Designing a minibinder against a ribosome-associated heat shock protein

A proline, its ring offering a small nonpolar surface, lies in an extended loop beside the strands of our target, a ribosome-associated heat shock protein from Alphaproteobacteria. The binder is a helical protein of 87 residues. All structures and outcomes here are computed, and none comes from an experiment.

Target: MVAPLDRQRVDKWLWHARVVRTRSAAAALVDGGLVRINSERVEQVSRLVRPGDVLTIALDRNVRILKVAGFAERRGSATLARVLFEDLTPAVVPTPSDPPSAIREEGAGRPTKRERRDIDRLLGRDDFGD

Starting binder: SDIETAKMLFRNEFLKNKENIFKWKSKKDAILMAKLFRKQMEKSLKKYEKYVLGNAPEEDKKEFEKLKEEMRRRIEELFEEIRKKFQ

Computed backbone of the complex, before any changes:
Amino acid sequence: MVAPLDRQRVDKWLWHARVVRTRSAAAALVDGGLVRINSERVEQVSRLVRPGDVLTIALDRNVRILKVAGFAERRGSATLARVLFEDLTPAVVPTPSDPPSAIREEGAGRPTKRERRDIDRLLGRDDFGD
Amino acid sequence: SDIETAKMLFRNEFLKNKENIFKWKSKKDAILMAKLFRKQMEKSLKKYEKYVLGNAPEEDKKEFEKLKEEMRRRIEELFEEIRKKFQ
Repeated sequence: MVAPLDRQRVDKWLWHARVVRTRSAAAALVDGGLVRINSERVEQVSRLVRPGDVLTIALDRNVRILKVAGFAERRGSATLARVLFEDLTPAVVPTPSDPPSAIREEGAGRPTKRERRDIDRLLGRDDFGD
Repeated sequence: SDIETAKMLFRNEFLKNKENIFKWKSKKDAILMAKLFRKQMEKSLKKYEKYVLGNAPEEDKKEFEKLKEEMRRRIEELFEEIRKKFQ
């Protein structure tokens, strides 16, 4: 965790970590009281985060819990963003995908290829790296 | 506090996962999902304990042990509910 930065504004970090698509969306989350750092609600977009801080982020459809691992000088790819945090968000089991077309003889009671892939991924048959 | 956040988080995640599990149409698939959920819950509890509660007061660690027991109990009850629904 030796980096050129040892802290960063929470709005910039949320944007770099790709929690949101734009910096203004990051600011809106913080201004709206939707971000907690170590369980404390934060409303200042300039609040600094440090490695080891745990962020709880309330989004429209879900909650993310991210432990800060590091900082980037620029917003990078999604793959590079993943090194900025450890994802502590509890996983949710899949639901059935869209029902398959109703062919009586075939596929009834059998998971679709997509459902099987989802099940295999969640059971650890793919790398669940985060 | 971190312990109050844990209670809200894990109780809500239990309800969400239970809802998802009961969307599956067969006993076999629902049981498979419940087994996956149990594994994921244990992993999430371990991560939260390690990364969030590592330096918490002993009282909070005791409360978290109670929460872990609650989640385990409710998951076992979930298996019984699945068996009843698909009986």

That proline is the target's Pro90. Each design makes substitutions in the template, the best binder so far, and is compared with it.

The first design changes Leu32 to Phe, Leu36 to Asp and Lys47 to Arg. Leu32 rests on the target's Ile119, Leu36 on Val93 and Leu122, and Lys47 grazes Glu86 through Leu88. Predicted affinity decreases, and no reliable binding position emerges. A carboxylate may sit poorly among nonpolar partners.

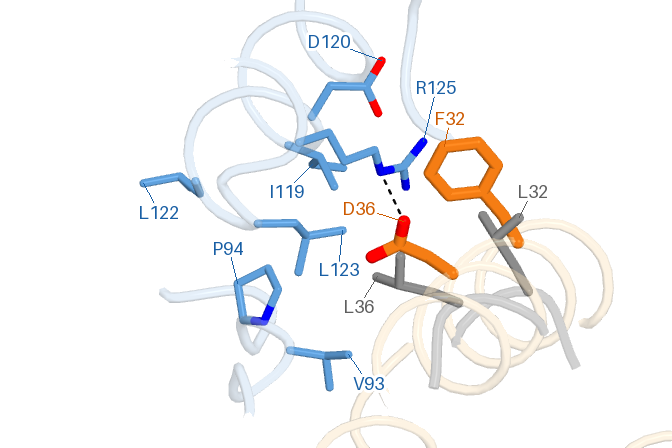
Leu32 to Phe and Leu36 to Asp near the target's Val93, Ile119 and Leu122, with old side chains gray, new ones orange and target residues blue. Throughout, dashed lines are the polar contacts of just the one model drawn; only those that persist from model to model count as bonds in the text.

Next come Leu9 to Lys and Gln40 to Leu. In the template, Leu9 lies against the target's Ile65 and Pro90, and Gln40 against Ala91. Predicted affinity is much lower. With the binder's placement uncertain, no new contacts explain the loss.

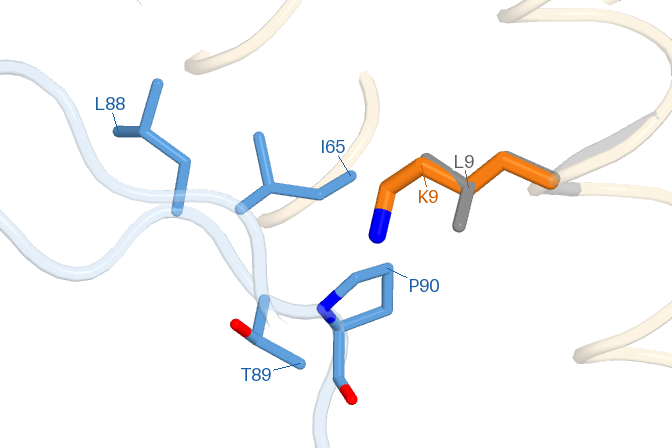
Leu9 to Lys beside the target's Ile65 and Pro90.

Asn17 to Met is paired with Lys39 to Val. Asn17 touches the target's Val92 and hydrogen-bonds to the backbone of Val93, while Lys39 only brushes Leu123. Predicted affinity decreases sharply, and the complex is poorly defined. Methionine lacks asparagine's amide, so losing the hydrogen bond is a plausible cause.

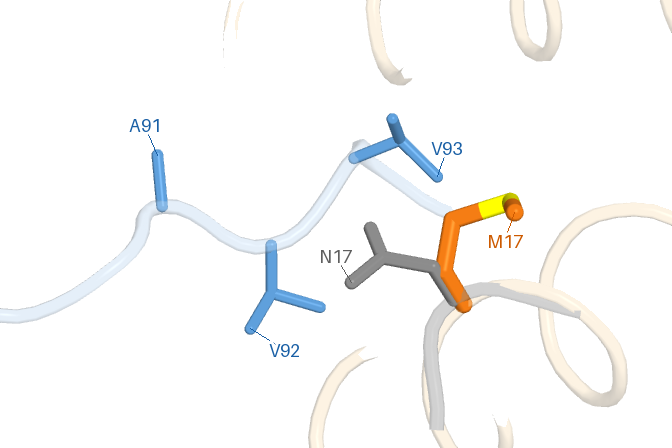
Asn17 to Met by the target's Ala91, Val92 and Val93.

Now Leu9 goes to Phe, Phe10 to Arg and Lys23 to Arg. Leu9 and Phe10 share the target's Pro90, Leu9 also reaches Ile65, and Lys23 meets Thr95. The result is far lower predicted affinity, without a dependable structure. Arginine may be a poor replacement for an aromatic ring against proline.

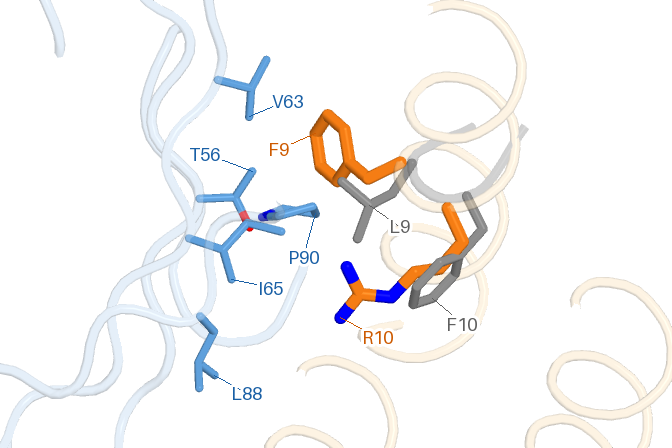
Leu9 to Phe and Phe10 to Arg near the target's Ile65 and Pro90.

Another design takes Asn17 to Val and Trp24 to Ile. Asn17 bonds to the target's Val93 backbone; Trp24, in a binder loop, covers Pro94, Thr95 and Pro96 and bonds to the Pro94 backbone. Predicted affinity is much lower, and docking is uncertain. Neither new side chain can hydrogen-bond, and isoleucine offers less surface than tryptophan, so either could be responsible.

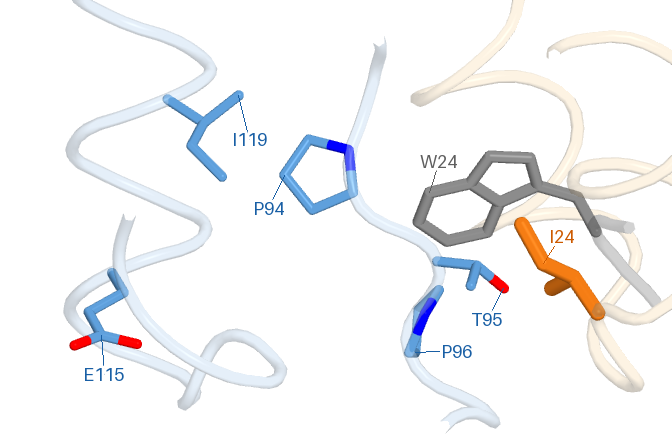
Trp24 to Ile alongside the target's Pro94, Thr95 and Pro96.

Consider Ile21 to Gln with Ser44 to Ala. Ile21 hardly reaches the target's Val93, and Ser44 sits against Pro90. Predicted affinity decreases greatly, leaving no trustworthy arrangement of the chains. These modest contacts do not explain so large an effect.

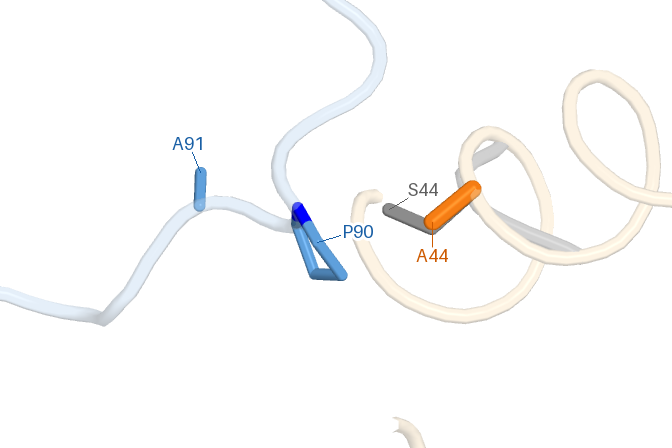
Ser44 to Ala next to the target's Pro90 and Ala91.

The following design changes Met33 to Phe, Leu36 to Phe and Tyr51 to Ile. Met33 contacts the target's Pro94 and Ile119, Leu36 contacts Val93 and Leu122, and Tyr51 spans Lys67, Glu86 and Leu88. Predicted affinity is far lower, with the binder's position unresolved. Rigid rings may crowd the loop, or isoleucine may lack tyrosine's reach.

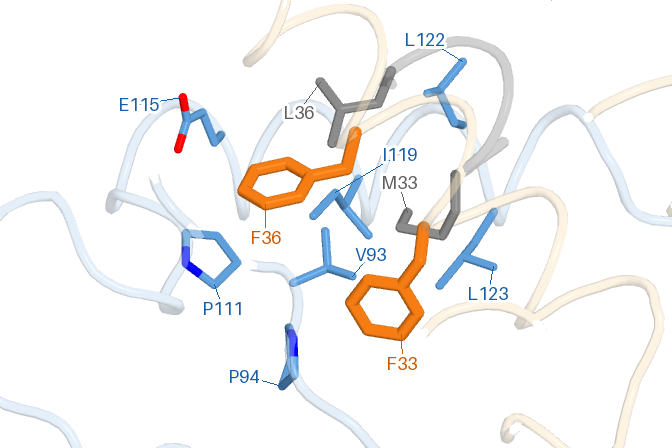
Met33 to Phe and Leu36 to Phe near the target's Val93, Pro94 and Ile119.

Thr5 to Ile, Leu36 to Lys and Glu65 to Gln come together. Thr5 skims the target's Ser39, Leu36 lies on Val93 and Leu122, and the binder's Glu65 has no stable partner. Predicted affinity is essentially unchanged, so the template stays. The binder shifts: Ile5 meets Thr56, Lys36 lies along Val93 and Pro94, and Leu32 and Met33 leave Ile119. Lysine's hydrocarbon stem can perhaps stand in for leucine.

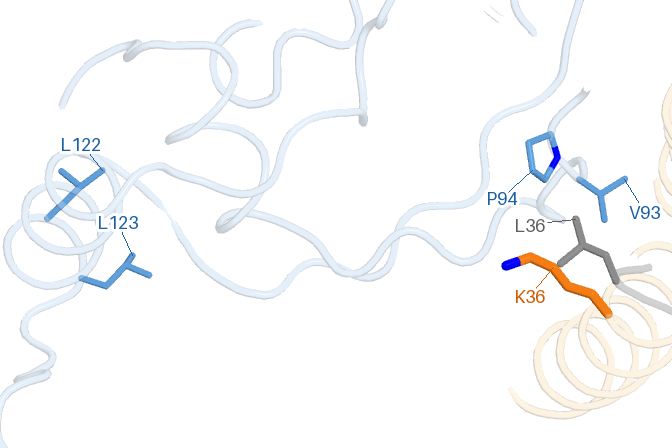
Leu36 to Lys near the target's Val93, Pro94 and Leu122.

Leu36 to Lys now accompanies Met33 to Ala. Both old side chains bridge two target segments, Leu36 touching Val93 and Leu122, and Met33 touching Pro94 and Ile119. Predicted affinity decreases steeply, and no credible complex forms. Since Lys36 was tolerated before, suspicion falls on the small alanine, although the accompanying substitutions differ.

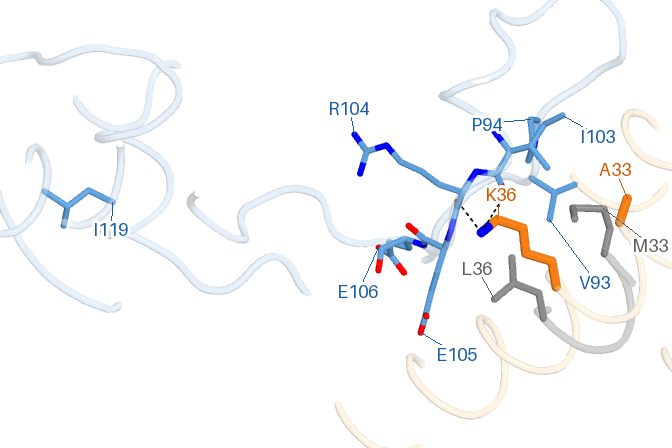
Leu36 to Lys and Met33 to Ala near the target's Val93, Pro94 and Ile119.

Then we have Asn17 to Trp and Lys47 to Asn. Asn17 holds the target's loop at Val92 and Val93; Lys47 lightly touches Glu86 through Leu88. Much lower predicted affinity follows, with no clear placement. Every replacement of Asn17 has accompanied a large loss, suggesting that its compact amide matters, though it is never changed alone.

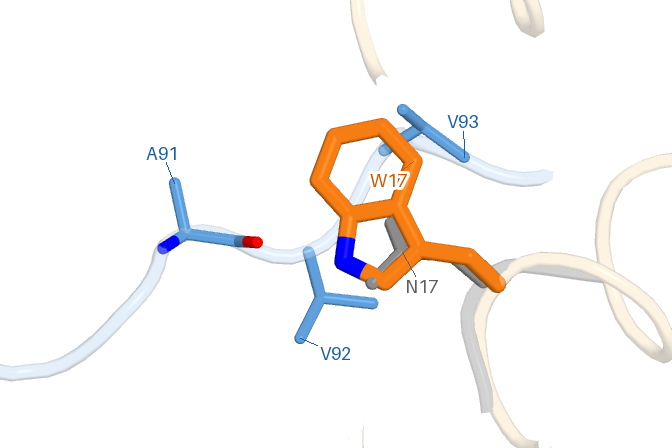
Asn17 to Trp beside the target's Ala91, Val92 and Val93.

The next design combines Leu36 to Trp, Phe37 to Arg and Lys47 to Arg. Leu36 leans on the target's Val93 and Leu122, Phe37 just reaches Val93, and Lys47 skirts Glu86 through Leu88. Predicted affinity is lower, and the geometry is unreliable. Tryptophan may be too bulky, or losing Phe37 may disturb the binder's own packing.

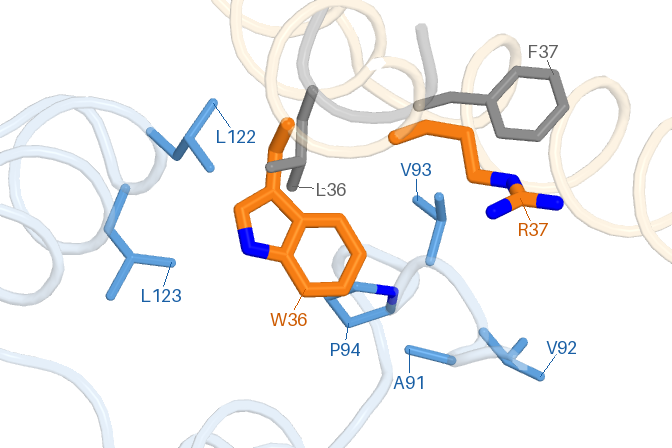
Leu36 to Trp and Phe37 to Arg around the target's Val93 and Leu122.

On the first helix, Thr5 goes to Leu and Glu13 to Asn. Thr5 scarcely touches the target's Ser39, and Glu13 rests on Pro90. Predicted affinity increases greatly, and this design becomes the template. Leu5 packs against Val63. Asn13 stays on Pro90 and hydrogen-bonds to the backbones of Pro90 and Ala91, while Asn17 gains a bond to the Ala91 backbone. An amide both donates and accepts hydrogen bonds, which probably suits exposed backbone, but Leu5 may share the credit.

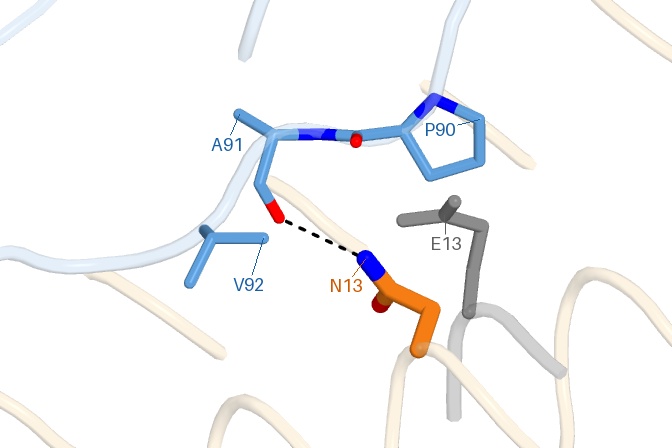
Glu13 to Asn at the target's Pro90, Ala91 and Val92.

Into this template go Asn20 to Ala, Met33 to Gln and Gln40 to Leu. Asn20 bonds to the target's Val93 backbone and touches Thr95, Met33 contacts Val93, Pro94 and Ile119, and Gln40 meets Ala91. Predicted affinity is higher, and all three are carried forward. The binder shifts, and the new side chains only graze the loop, so contacts do not explain the gain. Alanine and leucine favor helices and might steady the binder.

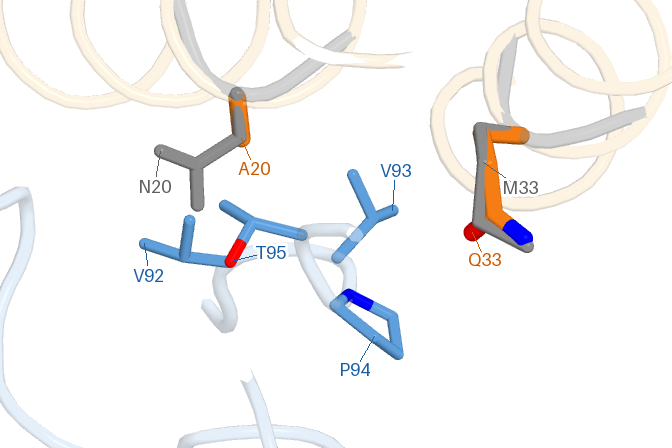
Asn20 to Ala and Met33 to Gln along the target's Val92 through Thr95.

Leu36 to Ile is now joined by Ser44 to Trp. Leu36 rests against the target's Val93, and Ser44 against Pro90. Predicted affinity decreases substantially. Trp44 spreads over Leu88 through Ala91 and Asp2 gains a salt bridge to Arg36, but Ile36 nearly loses Val93. More contact need not help: the large ring may strain the fit, or the branched isoleucine may pack poorly.

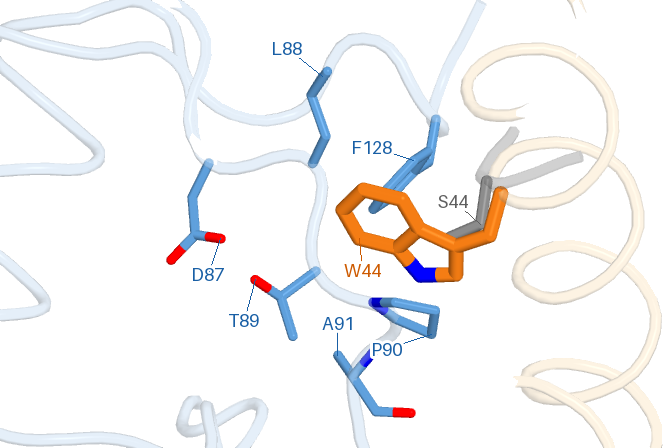
Ser44 to Trp by the target's Leu88 through Ala91.

Leu9 to Lys returns, with Asn12 to Asp. In the present template, Leu9 only brushes the target's Ile65, and Asn12 has no lasting target contact. Predicted affinity increases, giving a new template with both substitutions. Lys9 hydrogen-bonds to Asn62 and the Val63 backbone and lies against Val63 and Thr89; Asp12 stays clear. As the binder shifts, Asp2 gains a salt bridge to Arg36 and a bond to the Ser39 backbone, while Asn13 loses its Ala91 bond and Lys23 leaves Pro96. Lys9 and Leu40 together lowered predicted affinity in the starting binder, so their value seems to depend on the surrounding sequence.

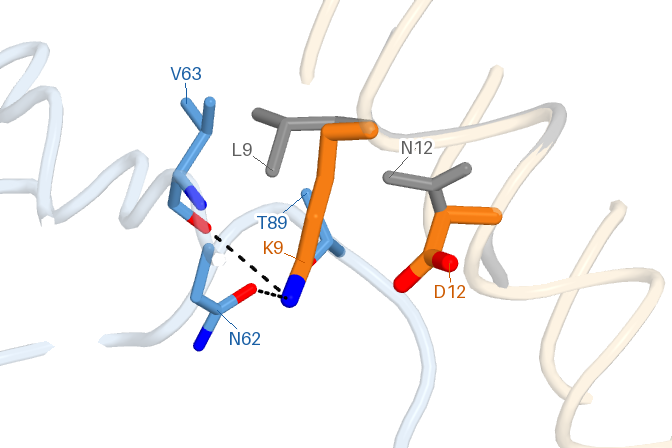
Leu9 to Lys and Asn12 to Asp near the target's Asn62, Val63 and Thr89.

Lys9 to Glu comes with Lys16 to Val. Lys9 bonds to the target's Asn62 and Val63, and Lys16 faintly contacts Asn62 and Val92. Predicted affinity is far lower. In a shifted complex, Glu9 touches Val63 and Ile65 without hydrogen bonds, and Val16 meets Val92. Asn13 regains its Ala91 bond, but Asp2 loses the Ser39 backbone, Phe10 leaves Thr89 and Met41 leaves Pro90. Glutamate cannot donate hydrogen bonds as lysine does, which may account for some of the loss.

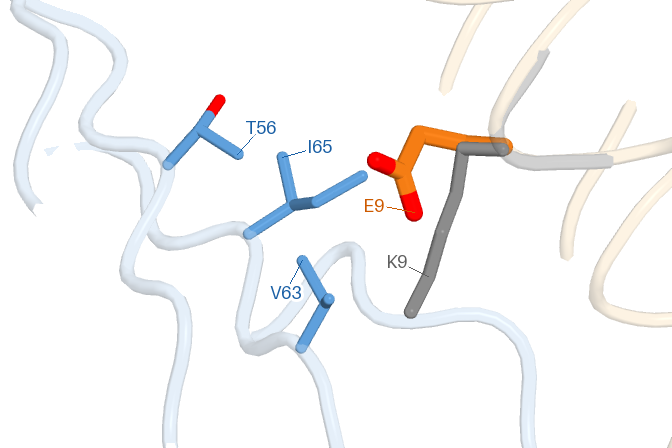
Lys9 to Glu near the target's Thr56, Val63 and Ile65.

The best design overall therefore carries Leu5, Lys9, Asp12, Asn13, Ala20, Gln33 and Leu40. Its interface is confidently modelled, and its predicted affinity is far higher than the starting binder's.

Final binder: SDIELAKMKFRDNFLKNKEAIFKWKSKKDAILQAKLFRKLMEKSLKKYEKYVLGNAPEEDKKEFEKLKEEMRRRIEELFEEIRKKFQ

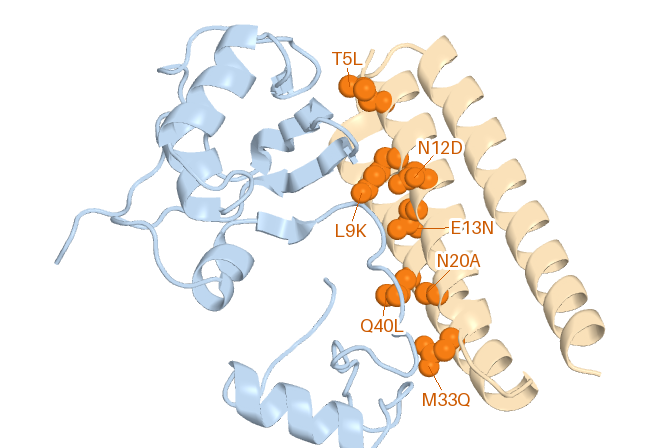
The final complex, target pale blue and binder pale orange, with side chains that differ from the start as orange spheres.

The predictions favor a binder that follows the target's loop from Pro90 to Pro96, with amides at binder positions 13 and 17 for its backbone, Phe10, Met41 and a small Ser44 around Pro90, and Trp24 across Pro94 through Pro96. Toward the strands, they favor nonpolar Leu5 on Thr56 and Val63, a long hydrogen-bond donor at position 9 once the other substitutions are present, and acidic Asp2 facing Arg36 and Ser39. On the second helix, Leu36 meets Val93, Lys47 pairs with Glu86, and Tyr51 covers Lys67 and Leu88.

Because substitutions always come in groups, the warnings are tentative. The predictions disfavor replacing Asn17 or Trp24 with nonpolar side chains, placing an acid at binder position 9 or 36, and putting a bulky ring at 36 or 44.